Side-chain requirements of a nanobody against a bacterial acyl carrier protein

The starting design is a nanobody that sits across helices and neighbouring loops of a bacterial acyl carrier protein associated with serine palmitoyltransferase.

Target sequence: MNEYQTILEALTEILQPYVPEGQAVNKDTDLVADLGLDSLKVMKILESAEDRFDISIPLNVLPDVRTVNDFVLQIKNLDGSG

Starting nanobody: QVQLQESGGGLVQPGGSLRLSCAASGSDFIFDIMGWYRQDPGKGRELVALILIDGATKYAGSVKGRFTISRDNAKNTVYLEMSSLKPEDTAVYYCNALLLEEYKGWEQFWGQGTQVTVSS

Co-folded model of the target and the binder:
Amino acid sequence: MNEYQTILEALTEILQPYVPEGQAVNKDTDLVADLGLDSLKVMKILESAEDRFDISIPLNVLPDVRTVNDFVLQIKNLDGSG
Amino acid sequence: QVQLQESGGGLVQPGGSLRLSCAASGSDFIFDIMGWYRQDPGKGRELVALILIDGATKYAGSVKGRFTISRDNAKNTVYLEMSSLKPEDTAVYYCNALLLEEYKGWEQFWGQGTQVTVSS
Repeated sequence: MNEYQTILEALTEILQPYVPEGQAVNKDTDLVADLGLDSLKVMKILESAEDRFDISIPLNVLPDVRTVNDFVLQIKNLDGSG
Repeated sequence: QVQLQESGGGLVQPGGSLRLSCAASGSDFIFDIMGWYRQDPGKGRELVALILIDGATKYAGSVKGRFTISRDNAKNTVYLEMSSLKPEDTAVYYCNALLLEEYKGWEQFWGQGTQVTVSS
């Protein structure tokens, strides 16, 4: 529970440069439909997450990552603390 | 139906070179990300190289300086030029393509793999 919230907060910070002014980000936010991310922005976000969490994110998980929650769960799994 | 077909694998001596190609068929798409992964027997797939739609590239540390990825969007094809090959590069090499669709999210496509064997 603390681990999930810690990852969620860090990921939300990483996402902030890409969030339209005044729009909230929460676990149910859709990365593409709500935030309008294109592939280049997604790659930069992944790089920031890899650096922040000291993990390697295989790109073959992308089809399973739709929302912020999905992304948090993937990070948690890859960090090995799940 | 999108299909990825790799070619160019084979047996080569250490220090040798190979050029892998991967052509996509059944699609008019320009893929957002194309890349190469490899897999040793009994291990998971490891990223070798990827190339983004804008031409930016990333390489695994173990191949940087020896391998070059490129893409030809008109032919929907990605290439991997491999040089200074080592026995450690022996693996099945898989082509990978990712497409981001606004209402579907990411779609992923894999090839069937091509064997690269570096052996004296």

Numbering is sequential along each chain and follows no antibody scheme. The nanobody's Ile33 in CDR1, Leu50 and Leu52 in CDR2, and Leu98 in CDR3 cover a hydrophobic patch formed by target Leu40, Met43 and Leu59. Its Trp106 lies against target Ser39, Val42, Leu62 and Pro63, and its Asp32 hydrogen-bonds to Ser39. All structures and binding outcomes here come from computation rather than experiment. Each variant is made from and compared with the parent, the best design so far.

Ile33→Val + Gly105→Asn is expected to bind about as well as the parent and is not kept. The shorter valine retains target Leu59 but loses Met43, which nanobody Trp106 now contacts. In CDR3, Asn105 adds a hydrogen bond to the backbone of target Pro63 and rests against Arg66, so gains and losses may cancel.

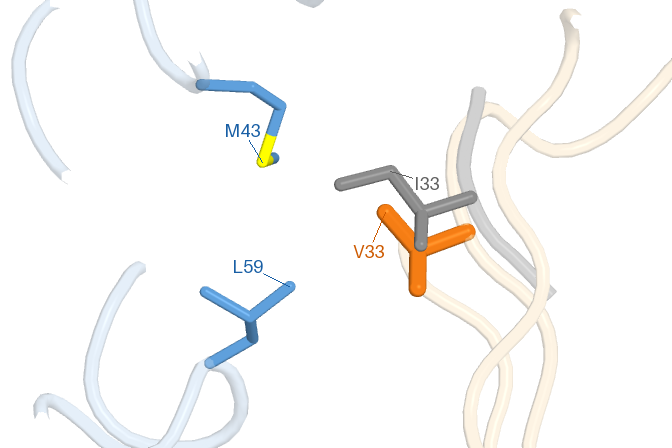
Ile33→Val beside target Met43 and Leu59, with the old side chain gray, the new one orange and target residues blue. Here and below, any dashes link polar atoms that lie close in one sampled model; the text counts only contacts that most of the models share.

Ile33→Thr + Leu98→Met also leaves expected binding essentially unchanged, and the parent stays. Methionine extends from target Leu59 to Leu62 and Pro63, whereas the smaller, more polar threonine gives up Leu59 and only grazes Met43. Better coverage at one position perhaps offsets poorer coverage at the other.

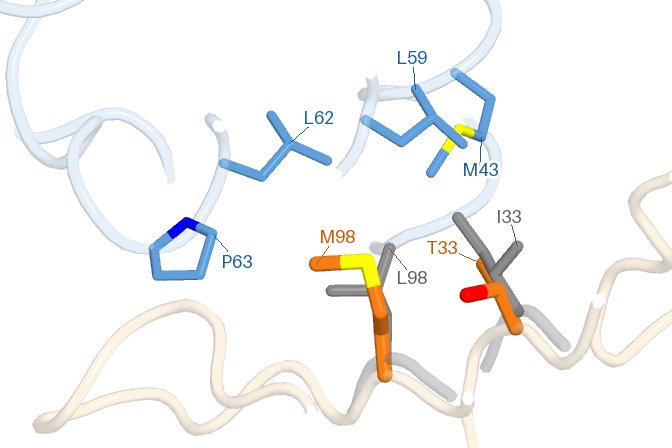
Leu98→Met and Ile33→Thr with target Met43, Leu59, Leu62 and Pro63.

With Asp32→Lys + Leu98→Tyr, the nanobody is expected to be a much weaker binder. It cannot be placed reliably on the target, so its new contacts are unknown. Reversing the charge beside target Ser39 could be responsible, as could bringing a hydroxyl toward hydrophobic Leu59.

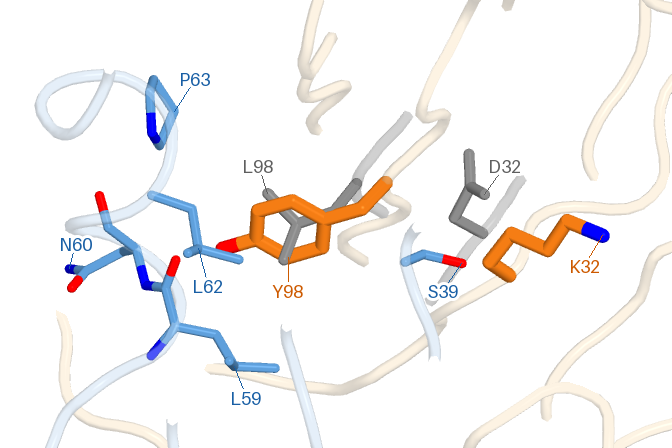
Leu98→Tyr and Asp32→Lys with target Ser39, Leu59 and Leu62.

Asp32→Val + Leu52→Asp is likewise expected to be a far weaker binder, and its placement is uncertain. Valine cannot reproduce the side-chain hydrogen bond to target Ser39, and aspartate puts a charge where leucine met Leu40 and Met43. Both changes plausibly contribute.

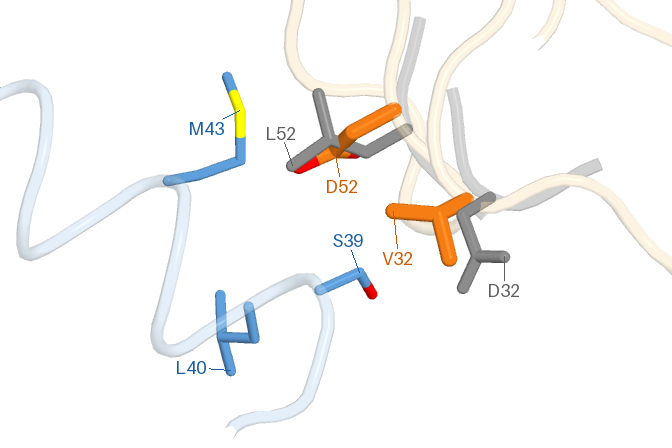
Leu52→Asp and Asp32→Val near target Ser39, Leu40 and Met43.

A weaker binder is expected from Leu52→Asp + Tyr103→Leu, again without a dependable bound structure. Tyr103, in CDR3, only brushes target Arg66 in the parent. The carboxylate facing the hydrophobic patch is thus the more obvious suspect, although the two effects are not separated.

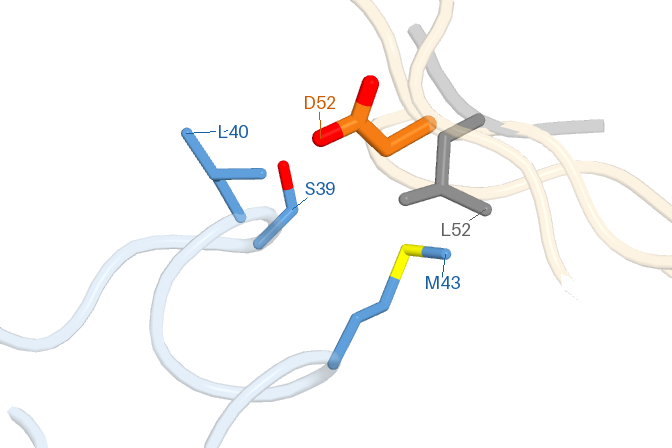
Leu52→Asp near target Ser39, Leu40 and Met43.

Phe29→Ser + Ala56→Pro + Leu98→Phe is expected to be a stronger binder and becomes the parent. Phe98 keeps target Leu59 and reaches Leu62, while Pro56 in CDR2 gains a contact with Leu40. Position 29, in CDR1, has no steady contact before or after. The added nonpolar packing may outweigh the loosening of nanobody Asp54 from Leu40 and of Asp32 from Ser39, including its hydrogen bond, but no single mutation can be credited.

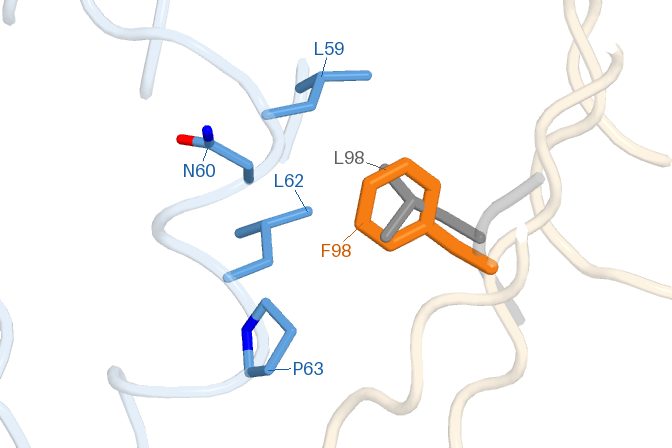
Leu98→Phe among target Leu59, Asn60, Leu62 and Pro63.

The CDR3 variant Glu102→Ile + Tyr103→Arg + Gly105→Ser is expected to be a weaker binder. In the new parent, positions 102 and 103 both make backbone hydrogen bonds to target Arg66. These disappear, and Ser105 meeting target Pro63 and Ile102 grazing Val32 apparently fail to compensate. Arg103 might also be repelled by Arg66.

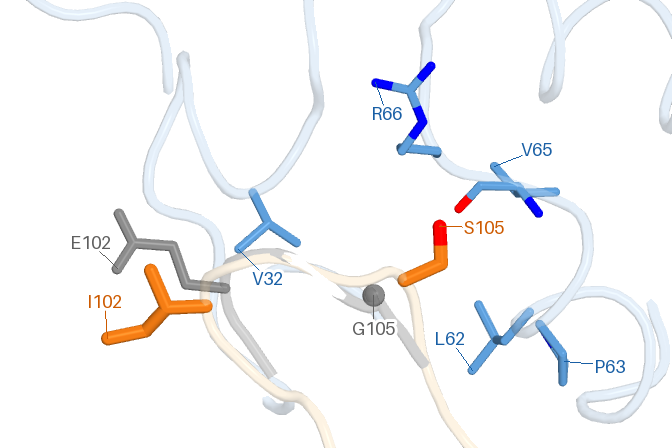
Gly105→Ser and Glu102→Ile with target Val32, Pro63 and Arg66.

For Asp32→Leu + Lys58→Phe + Phe98→Val, the expectation is a much weaker binder, with no trustworthy placement. Valine is probably too short to span target Leu59 and Leu62 as the ring does, and leucine removes a polar group near Ser39. Lys58, in CDR2, has no stable contact to lose.

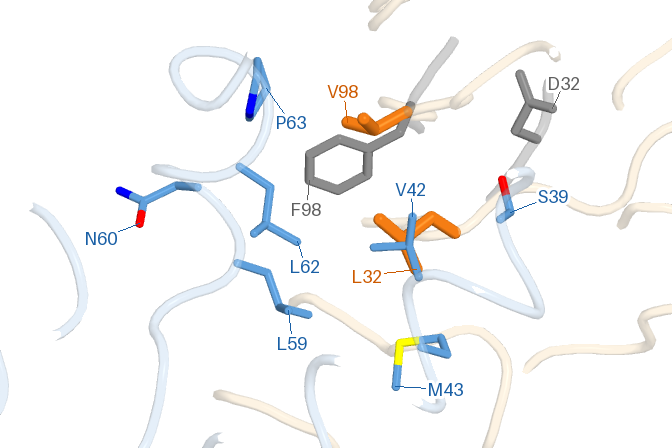
Phe98→Val and Asp32→Leu with target Ser39, Met43, Leu59 and Leu62.

Asp32→Gly + Asp54→Ser + Lys58→Met is also expected to be a far weaker binder and yields no reliable complex. The parent's contacts do not explain this, since the aspartates only skim target Ser39 and Leu40, respectively, and the lysine has no steady partner.

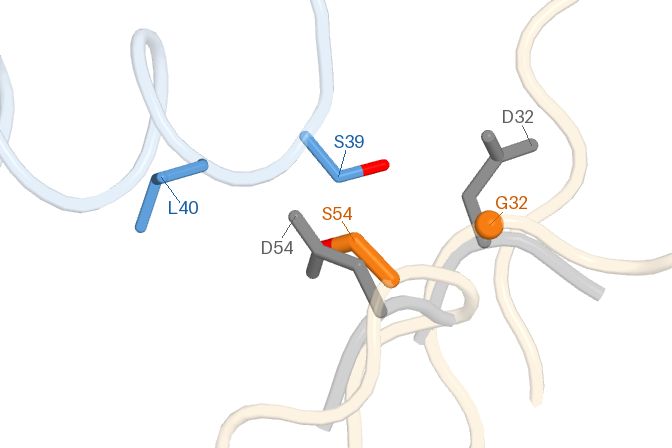
Asp54→Ser and Asp32→Gly beside target Ser39 and Leu40.

Glu102→Lys + Glu107→Thr is expected to make a stronger binder, and both CDR3 mutations are carried forward. Position 102 trades its backbone hydrogen bond to target Arg66 for packing against Ala33, while position 107 remains without a steady contact. Removing negative charge may suit this acidic target, though the share of each mutation is unknown.

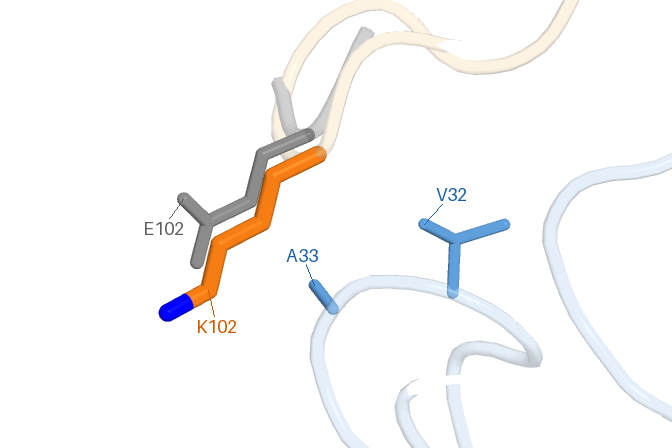
Glu102→Lys beside target Val32 and Ala33.

Leu50→Trp + Lys104→Trp is expected to be a weaker binder than this parent. Trp50 meets target Met43 and Leu59 just as leucine does, and position 104 in CDR3 stays at the edge of Arg66. Target Ser39 loses contact with nanobody Leu52 and gains it with Asp32, suggesting that the extra bulk shifts the fit.

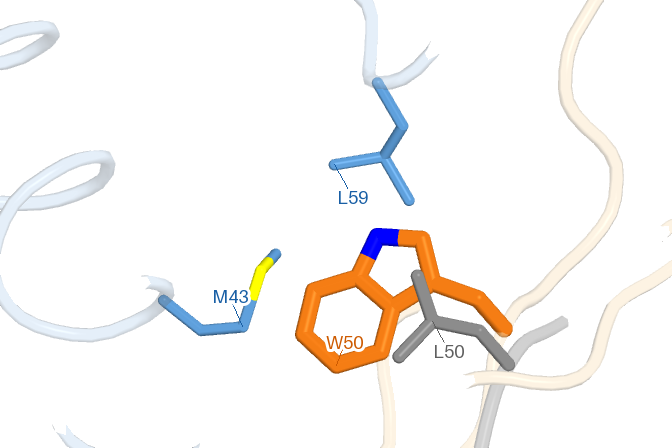
Leu50→Trp with target Met43 and Leu59.

A much weaker binder is expected from Asp32→Gly + Gly105→Glu, whose bound arrangement is unresolved. The original residues touch target Ser39 and Arg66 only lightly, so lost contacts explain little. Adding a glycine to one loop and removing one from another could alter the shape of both.

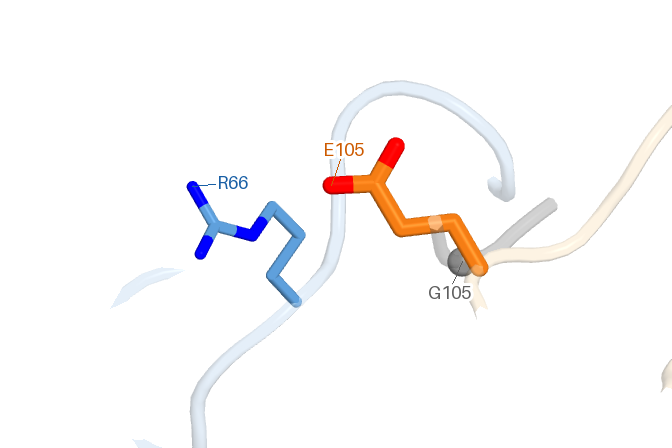
Gly105→Glu near target Arg66.

On its own, Tyr103→Gly is expected to give a weaker binder. The backbone hydrogen bond to target Arg66 survives, but nanobody Leu100 loses target Asp38, and nanobody Lys102 loses target Ala33. The tyrosine therefore seems to hold its CDR3 neighbours in position, which flexible glycine would do poorly.

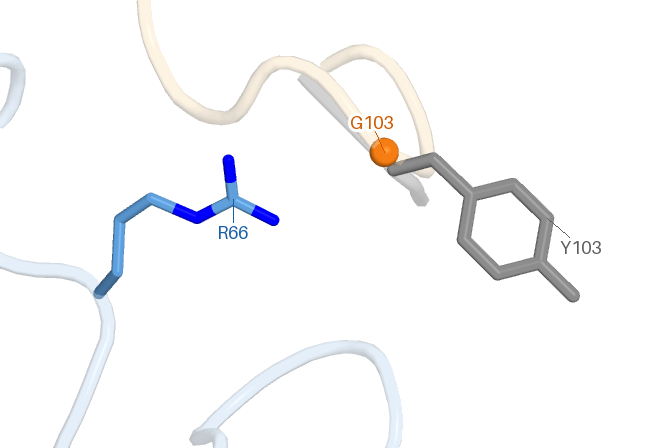
Tyr103→Gly near target Arg66.

The single mutant Asp54→Ser is expected to be a stronger binder and becomes the parent. Either residue only grazes target Leu40, so contacts do not account for the gain. A neutral side chain may be easier to accommodate beside a leucine on an acidic protein. The earlier loss in a variant containing Ser54 probably arose from the accompanying mutations.

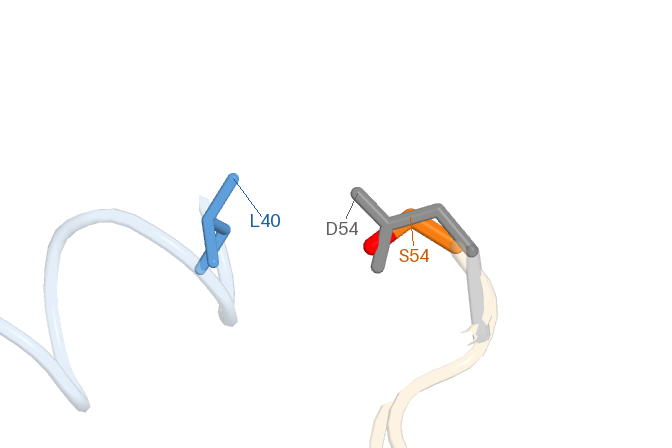
Asp54→Ser beside target Leu40.

With Leu50→Ile + Leu52→Phe + Phe98→His, the design is expected to be a much weaker binder. Position 50 moves from target Met43 to Leu59, and Phe52 keeps Met43 but loses Ser39 and Leu40. His98 retains Leu59 and Leu62 and adds a hydrogen bond to the Leu59 backbone. That bond apparently cannot repay the disturbed CDR2 packing or the cost of burying a more polar ring.

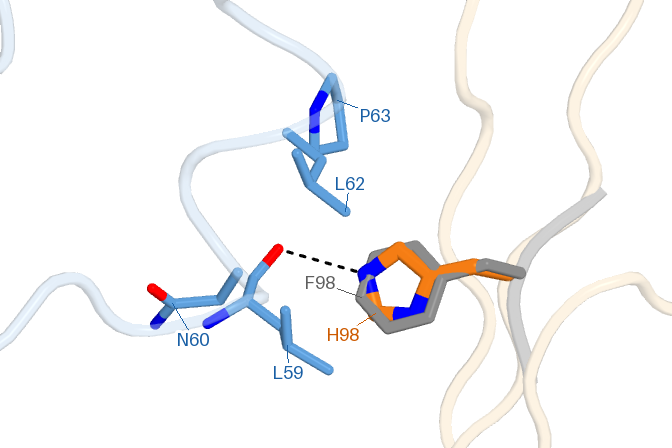
Phe98→His among target Leu59, Asn60, Leu62 and Pro63.

Asp32→Tyr + Leu52→Ala + Phe98→Thr is expected to be a far weaker binder and has no credible docked position. The smaller residues at 52 and 98 would probably leave target Leu40, Met43, Leu59 and Leu62 poorly covered, while tyrosine may crowd Ser39.

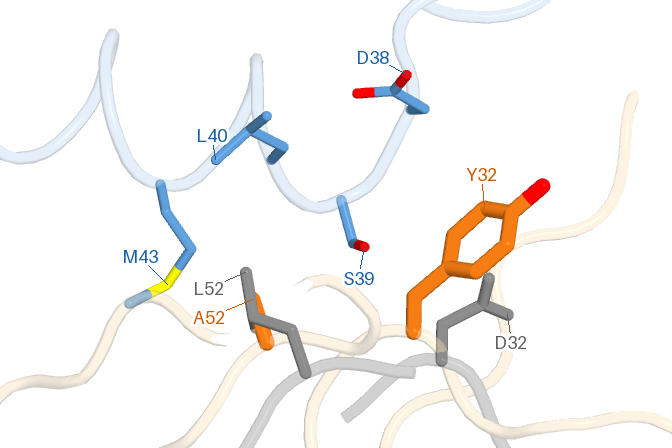
Leu52→Ala and Asp32→Tyr with target Asp38, Ser39, Leu40 and Met43.

The best design overall carries Phe29→Ser + Asp54→Ser + Ala56→Pro + Leu98→Phe + Glu102→Lys + Glu107→Thr. It is expected to be a much stronger binder than the starting nanobody, and its interface is predicted with confidence.

Final nanobody: QVQLQESGGGLVQPGGSLRLSCAASGSDSIFDIMGWYRQDPGKGRELVALILISGPTKYAGSVKGRFTISRDNAKNTVYLEMSSLKPEDTAVYYCNAFLLEKYKGWTQFWGQGTQVTVSS

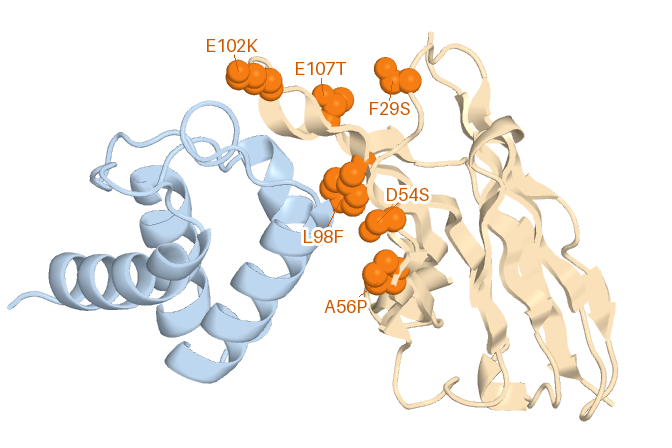
The final complex, with the target pale blue, the nanobody pale orange and side chains that differ from the start as orange spheres.

Against this target, the predictions favor a closely fitted hydrophobic centre. Nanobody Ile33, Leu50 and Leu52 supply aliphatic side chains over target Ser39, Leu40, Met43 and Leu59, with position 33 appearing tolerant of smaller residues. The ring of Phe98 spans target Leu59 and Leu62, and that of Trp106 covers Ser39, Val42 and Leu62. Around this centre, nanobody Leu100 meets target Val32 and Asp38, Lys102 meets Ala33, and Gln108 meets Asn60, although positions 100, 106 and 108 are never varied. Nanobody Tyr103, which rests on target Ala33 and makes a backbone hydrogen bond to Arg66, is preferred to glycine.

The predictions also favor less negative charge at the nanobody's rim, at position 54 and at 102 and 107 taken together. Asp32 appears to be the exception: despite its slight final contact, every variant replacing it fares far worse, though none changes it alone. Also disfavored, always in combinations, are a charged, small or aromatic residue at 52, a small or polar residue at 98, and added bulk at 50 and 104. An extra hydrogen bond does not ensure stronger predicted binding when hydrophobic coverage is lost elsewhere.